The target is a bacterial cache domain-containing protein, or possibly one domain of it.

Target sequence: MNKAADLINRKGKEAFQEFRVKGSEWFHGTTYLFVYDMNSKVLLNPAFPAREGTMVTGQKDANGKLFHDALIETAADKGSGWVDYMFPKPGQSTPSHKWTYVKSVKIDGEAGLVGSGFYPD

Starting nanobody, numbered sequentially along the chain: EVQLVESGGGVVQPGGSLRLSCAASGSFDRIEFAAWYRQAPGKQRELVALIDDEGNPYSADSVKGRFTISRVNAKDTVYLQMNSLRPEDTALYYCYMITLLGGRFDKYWGQGTLVTVSS

Folding the sequences together gives this model.
Amino acid sequence: MNKAADLINRKGKEAFQEFRVKGSEWFHGTTYLFVYDMNSKVLLNPAFPAREGTMVTGQKDANGKLFHDALIETAADKGSGWVDYMFPKPGQSTPSHKWTYVKSVKIDGEAGLVGSGFYPD
Amino acid sequence: EVQLVESGGGVVQPGGSLRLSCAASGSFDRIEFAAWYRQAPGKQRELVALIDDEGNPYSADSVKGRFTISRVNAKDTVYLQMNSLRPEDTALYYCYMITLLGGRFDKYWGQGTLVTVSS
């Protein structure tokens, strides 16, 4: 995760092409990176590409948690941290419990975040 | 297959300290994720702390400031330093790991190590 943030800080959106490569260290099994801007827009989600370009403000997980807002708040207020929520594994529609580490980044001069998580179940 | 072996549990007075260890052995490329869970009698199993492959830690609010998770990759071992122990920390403590082998993640639980904080 720290390695991904460093790459974004150096290359901006050019880093995203590496993150989309299935079978790479960035995208395999249930592991993938996602990127938001600080206006709640999805800039990268290779596991759920239809979400890219959408605004996620106010969306709740299966337990009613405003998890996108929590991710953005954590990155903005603390620079990095862990957030848990319910989210589908890649290729599934049923939500599973996920622990996500987010880190603030600069994306071509604009504030954003990068995240990746684990499904313990 | 991977085997997790916990150690370091025991009986301690309130305010005392213990250090739990969890060593992984077997076939894996690396530990992607590790955590400590606990289960007290009559309660649900709960997350205590977790750590990822880059060493980014988390501790649950009930133990924040008192318990610290760490890992030493050269030993394939994860630790839980427990300070300022309280009677409510009495539980069976379980190590949990997600390992990577090739492109596959696998999940493992330890057998548990008992911590008793007696007044």

Every structure and binding outcome here is a computer prediction rather than a measurement.

## L50D

The binder's L50, in CDR2, rests against W82 and W99 on the target's strands. What does L50D do?

The swap is computed to be strongly unfavorable, and no reliable pose emerges. Burying a charged carboxylate against two tryptophans probably costs hydration while giving up leucine's hydrophobic contact.

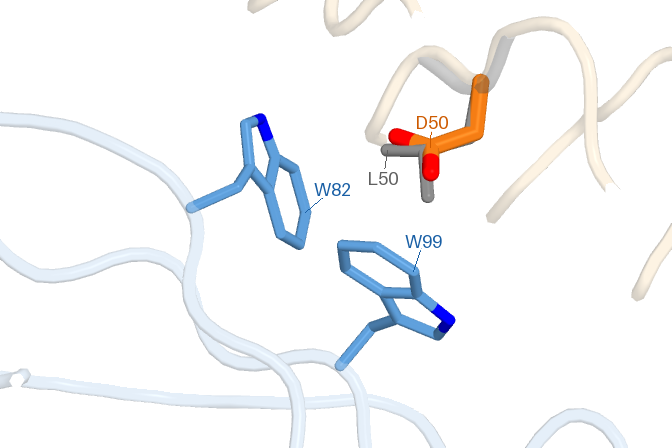
L50D, overlaid on the earlier pose near target W82 and W99, with the old side chain gray, the new one orange and target residues blue. In every panel, a dashed line is a polar contact in that particular model; the text counts only contacts that most of the models share.

## L50V/D52F/Y58W/F105H

In CDR2, L50 and Y58 touch target W82 and W99, while D52 touches W82 and F118. CDR3's F105 meets target H28 and T31. How does L50V/D52F/Y58W/F105H fare?

It underperforms badly in silico, with no dependable placement. Resizing three side chains around target W82 may spoil the fit, but no single swap can be blamed.

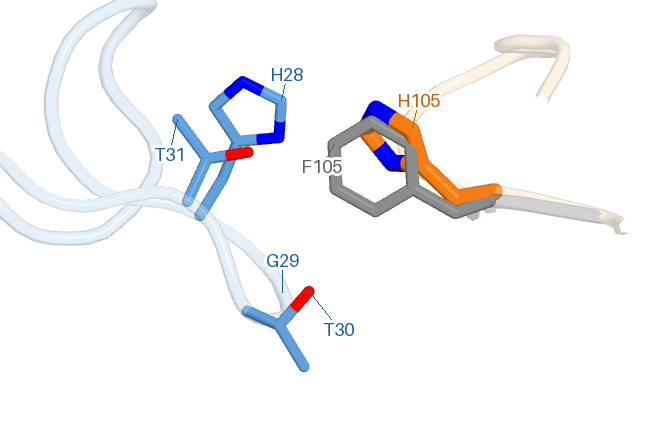
F105H, overlaid on the earlier pose beside target H28, G29, T30 and T31.

## F33E/D52R/Y58F/G103F

CDR1's F33 and CDR2's D52 both touch target F118, Y58 lies on the target's tryptophans, and CDR3's G103 grazes target H28. Does F33E/D52R/Y58F/G103F help or hurt?

It is expected to hurt greatly, and the binding position becomes uncertain. Trading an aromatic ring for a charge beside target F118 is one plausible cause.

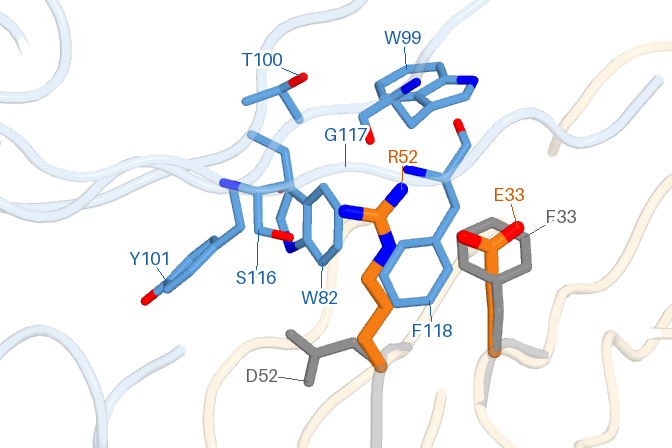
D52R and F33E, overlaid on the earlier pose near target W82, W99, Y101 and F118.

## Y96R

CDR3's Y96 leans on the target's loop residue P120 and hydrogen-bonds to its backbone. What follows from Y96R?

This variant outperforms the start in silico and becomes the best design so far. Arginine keeps the hydrogen bond, while the binder's F33 takes over the packing against target P120. A flexible donor may let the surfaces settle differently.

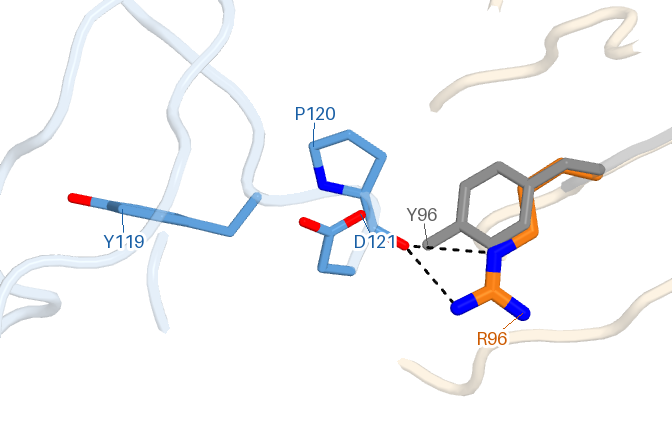
Y96R beside target Y119, P120 and D121.

## L50G/Y58I/I98T

L50 and Y58 cover target W82 and W99, and CDR3's I98 touches target F118. What is the effect of L50G/Y58I/I98T?

The combination is computed to be highly unfavorable, leaving no trustworthy pose. All three side chains shrink, which probably strips hydrophobic cover from the target's aromatic rings.

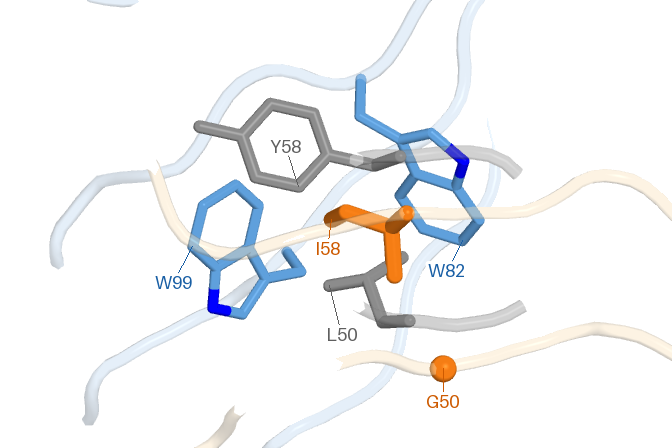
Y58I and L50G near target W82 and W99.

## P57V

CDR2's P57 makes a backbone hydrogen bond to target W82. How does P57V compare with the best design so far?

It is expected to hurt. Valine only brushes target W82, and the backbone bonds from both binder positions 56 and 57 disappear. Its branched side chain may shift this stretch of backbone.

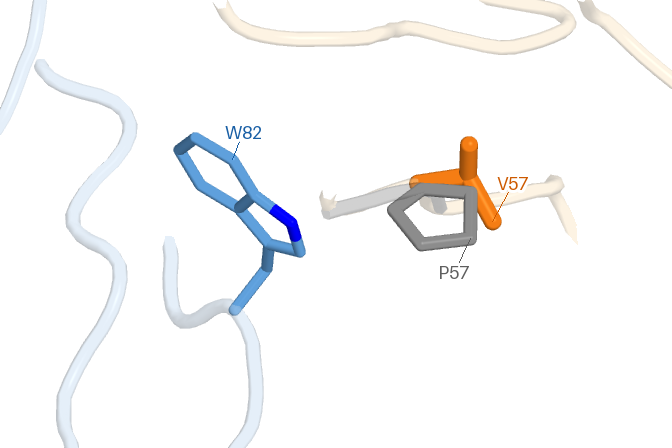
P57V next to target W82.

## E54D/P57L/G103V

CDR2's E54 hydrogen-bonds to the backbone of target M1, N2 and K3, and lies against the first two. P57 bonds to target W82, and G103 skims target H28. What does E54D/P57L/G103V do?

In silico, it underperforms by a wide margin. D54 keeps only the bond to target M1, L57 hardly reaches W82, and V103 has no lasting contact. Aspartate may be too short to cap the target's helix, though the other swaps could contribute.

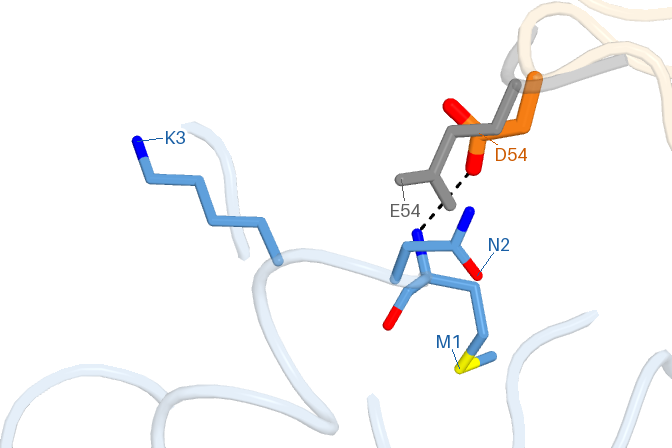
E54D beside target M1, N2 and K3.

## L50F/D52Y/N56T

L50 touches target W82 and W99, and D52 touches W82 and F118. CDR2's N56 both packs against and hydrogen-bonds to target W82 and Y101. How does L50F/D52Y/N56T fare?

It is computed to be very unfavorable. The new rings keep the old contacts, and F50 also reaches target F118. T56 retains its hydrogen bonds but stops packing against W82. Elsewhere, F33 loses target P120 and E54 loses target M1, suggesting that the added bulk displaces the binder.

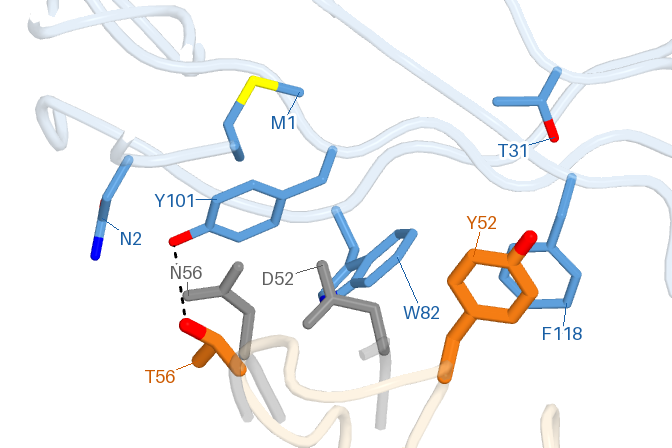
N56T and D52Y among target M1, N2, W82, Y101 and F118.

## P57S

P57 bonds through its backbone to target W82. What happens with P57S?

The swap is computed to be about neutral and is not kept. Serine gives up that bond and scarcely touches target W82, so the bond seems dispensable. Being smaller than valine, serine may disturb its neighbors less.

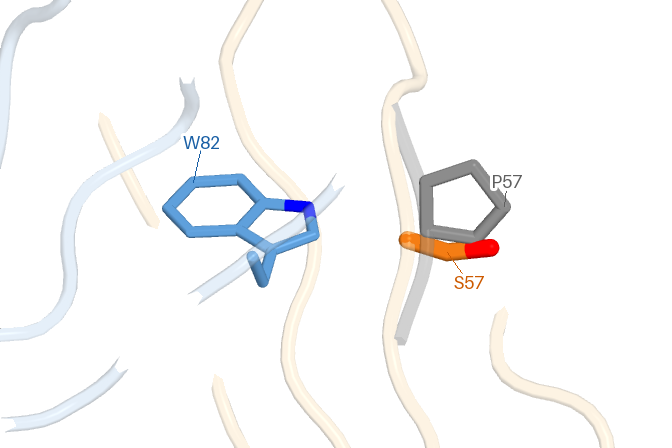
P57S next to target W82.

## F33W/L50R/K107L

F33 touches target F118 and P120, and L50 the target's tryptophans. CDR3's K107 bonds to the backbone of target Y119 and D121, near the target's similarly charged K89. Does F33W/L50R/K107L help or hurt?

It is expected to hurt severely, and no convincing pose is found. Any relief of lysine repulsion is probably outweighed by changes such as placing arginine at hydrophobic position 50.

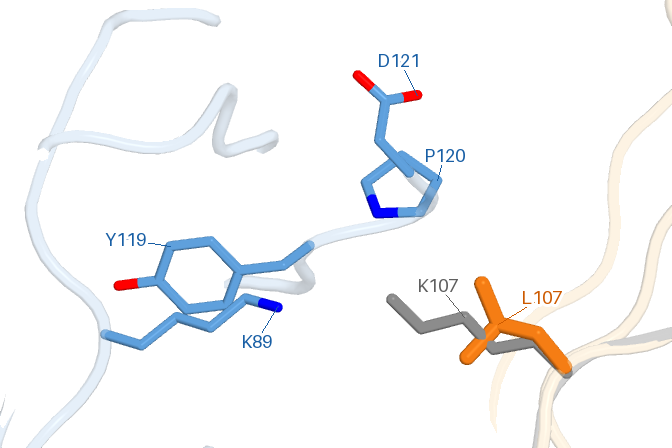
K107L, overlaid on the earlier pose near target K89, Y119, P120 and D121.

## L50M/E54G/Y58R/F105Y

L50 and Y58 meet target W82 and W99, E54 holds the target's N-terminus, and F105 touches target H28 and T31. What comes of L50M/E54G/Y58R/F105Y?

The variant heavily underperforms in silico and cannot be placed with confidence. Glycine removes the carboxylate that likely caps the target's helix, but its share of the loss is unknown.

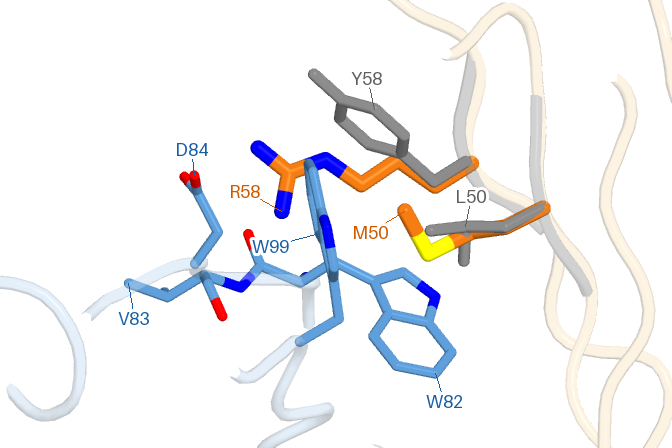
Y58R and L50M, overlaid on the earlier pose near target W82 and W99.

## L50P/D52A/P57L/Y58F

L50, D52, P57 and Y58 all contact target W82, with L50 and Y58 also reaching W99, and D52 reaching F118. How does L50P/D52A/P57L/Y58F compare?

It is computed to be strongly unfavorable, with the pose unresolved. Proline may distort the binder's strand at position 50 while the other swaps loosen the fit.

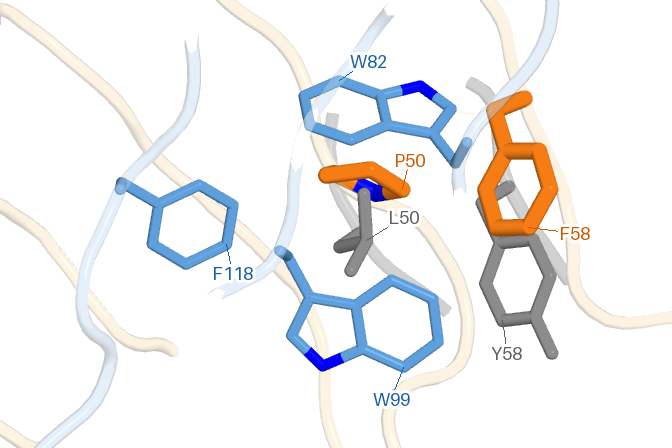
Y58F and L50P near target W82, W99 and F118.

## R96Y/L101S/F105E

In CDR3, R96 bonds to the backbone of target P120, L101 has no steady partner, and F105 rests on target H28 and T31. What does R96Y/L101S/F105E do?

It is expected to help and becomes the best design so far. E105 hydrogen-bonds to target T30 and T31, including T30's backbone. The binder's E32 gains a hydrogen bond to target H28, and its L100 now packs there. The restored Y96 lies against target P120 again, S101 stays free, and N56 stops packing against target W82.

Glutamate plausibly suits this threonine-bearing loop better than phenylalanine, although no variant isolates that swap.

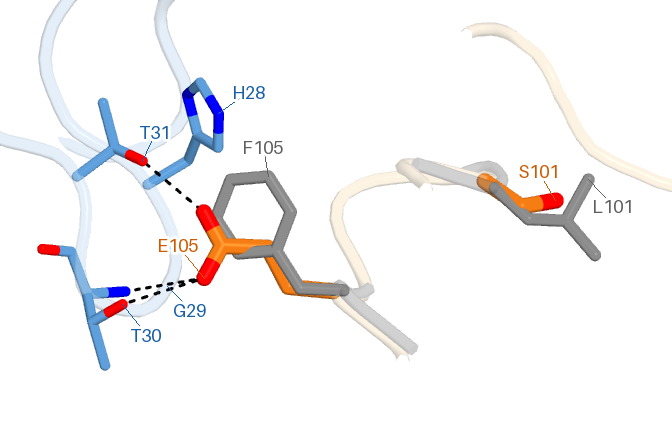
F105E and L101S, with target H28, G29, T30 and T31.

## D52V/Y96L/I98N/K107R

D52 touches target W82 and F118, and I98 also touches F118. Y96 and K107 bond to the backbone of target P120 and Y119, respectively. How does D52V/Y96L/I98N/K107R fare?

A large loss is computed, with no reliable pose. Leucine cannot supply the side-chain hydrogen bond that tyrosine and arginine offer at position 96, and asparagine is a poor hydrophobic partner for target F118. Either could contribute.

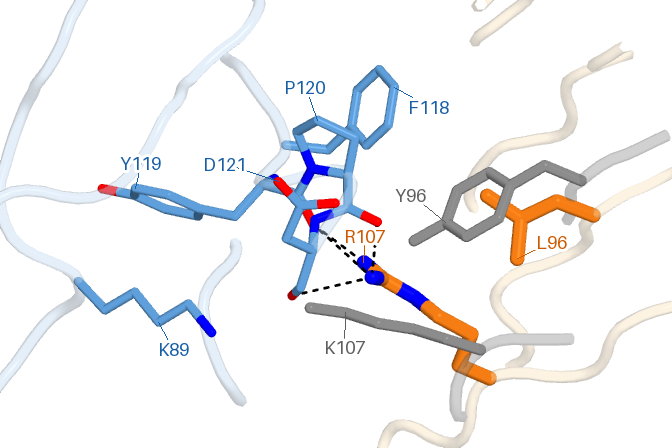
K107R and Y96L near target K89, F118, Y119, P120 and D121.

## R30K/P57S/Y58H/G102R

CDR1's R30 grazes target H28, P57 bonds to target W82, Y58 touches W82 and W99, and CDR3's G102 has no regular contact. What is the effect of R30K/P57S/Y58H/G102R?

The variant outperforms the best design so far in silico and replaces it. H58 keeps a ring against both target tryptophans, while K30 and R102 make no steady contact. S57 only brushes target W82, and N56 loses its backbone bond there. These contacts do not explain the gain. They also show that losing the two backbone bonds, as with P57V, need not mean a worse prediction.

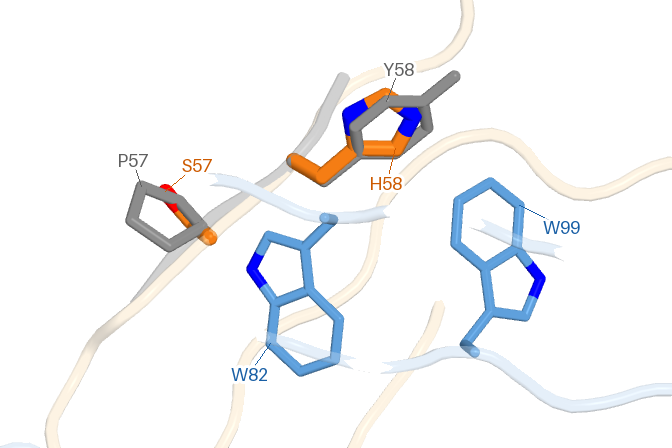
Y58H and P57S beside target W82 and W99.

## D52Y/E54R/E105L

D52 touches target W82 and F118, E54 bonds to the target's N-terminal backbone, and E105 to target T30 and T31. Does D52Y/E54R/E105L help or hurt?

It is expected to hurt greatly, and the pose becomes unreliable. Both glutamates are gone, and neither arginine nor leucine can accept hydrogen bonds in their place, which probably undoes two anchors.

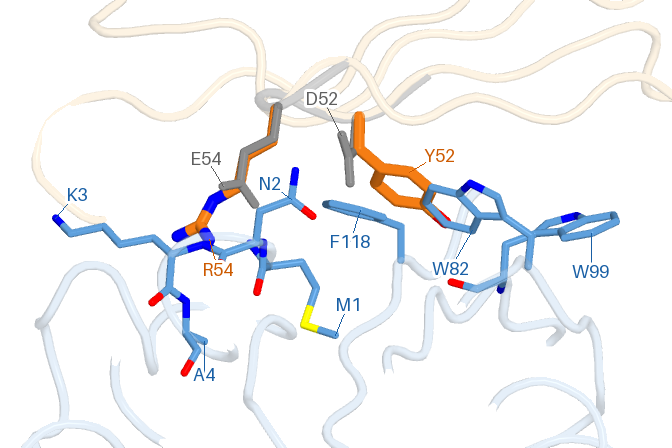
D52Y and E54R, overlaid on the earlier pose near target M1, N2, K3, W82 and F118.

## L50Y

L50 sits against target W82 and W99. What does L50Y do?

This single swap is computed to be very unfavorable, yielding no dependable pose. Tyrosine is probably too bulky or too polar at its tip. Taken with L50D, this suggests that the site needs both leucine's size and its hydrophobicity.

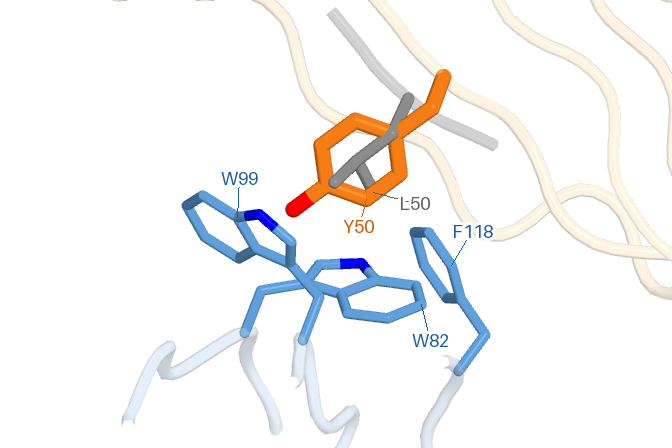
L50Y near target W82, W99 and F118.

## What the target wants

The best design overall carries R30K/P57S/Y58H/L101S/G102R/F105E, with Y96 restored. It far outperforms the start in silico, and its interface is predicted with confidence.

Final sequence: EVQLVESGGGVVQPGGSLRLSCAASGSFDKIEFAAWYRQAPGKQRELVALIDDEGNSHSADSVKGRFTISRVNAKDTVYLQMNSLRPEDTALYYCYMITLSRGREDKYWGQGTLVTVSS

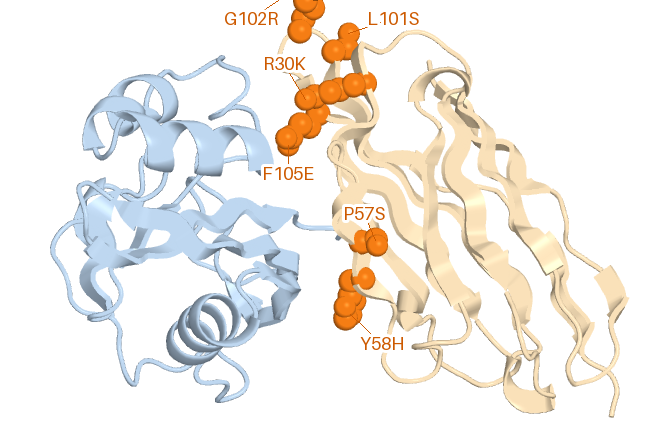
The final complex, with the target pale blue, the binder pale orange and side chains that differ from the start as orange spheres.

The predictions favor closely fitted cover for the target's aromatic strand residues. The binder's L47, L50 and a ring at 58 (tyrosine or histidine) meet target W99, with the latter two also touching W82. The binder's F33, D52 and I98 meet target F118, and N56 bonds to target Y101. Leucine at 50 has the firmest support, since every variant replacing it fares far worse. The same holds for D52, though it is never swapped alone.

Around this patch, the predictions favor polar anchors: E54 at the target's N-terminus, E105 at target T30 and T31, and E32, alongside the hydrophobic L100, at target H28. A donor at 96 (tyrosine or arginine) and K107 hold the target's C-terminal backbone. Position 57 accepts proline or serine more readily than valine.

The changes to avoid, by these predictions, are charge or bulk at position 50, stripping hydrophobic cover from the target's rings, and shortening or removing the anchoring glutamates, though the last two lessons rest on combined swaps.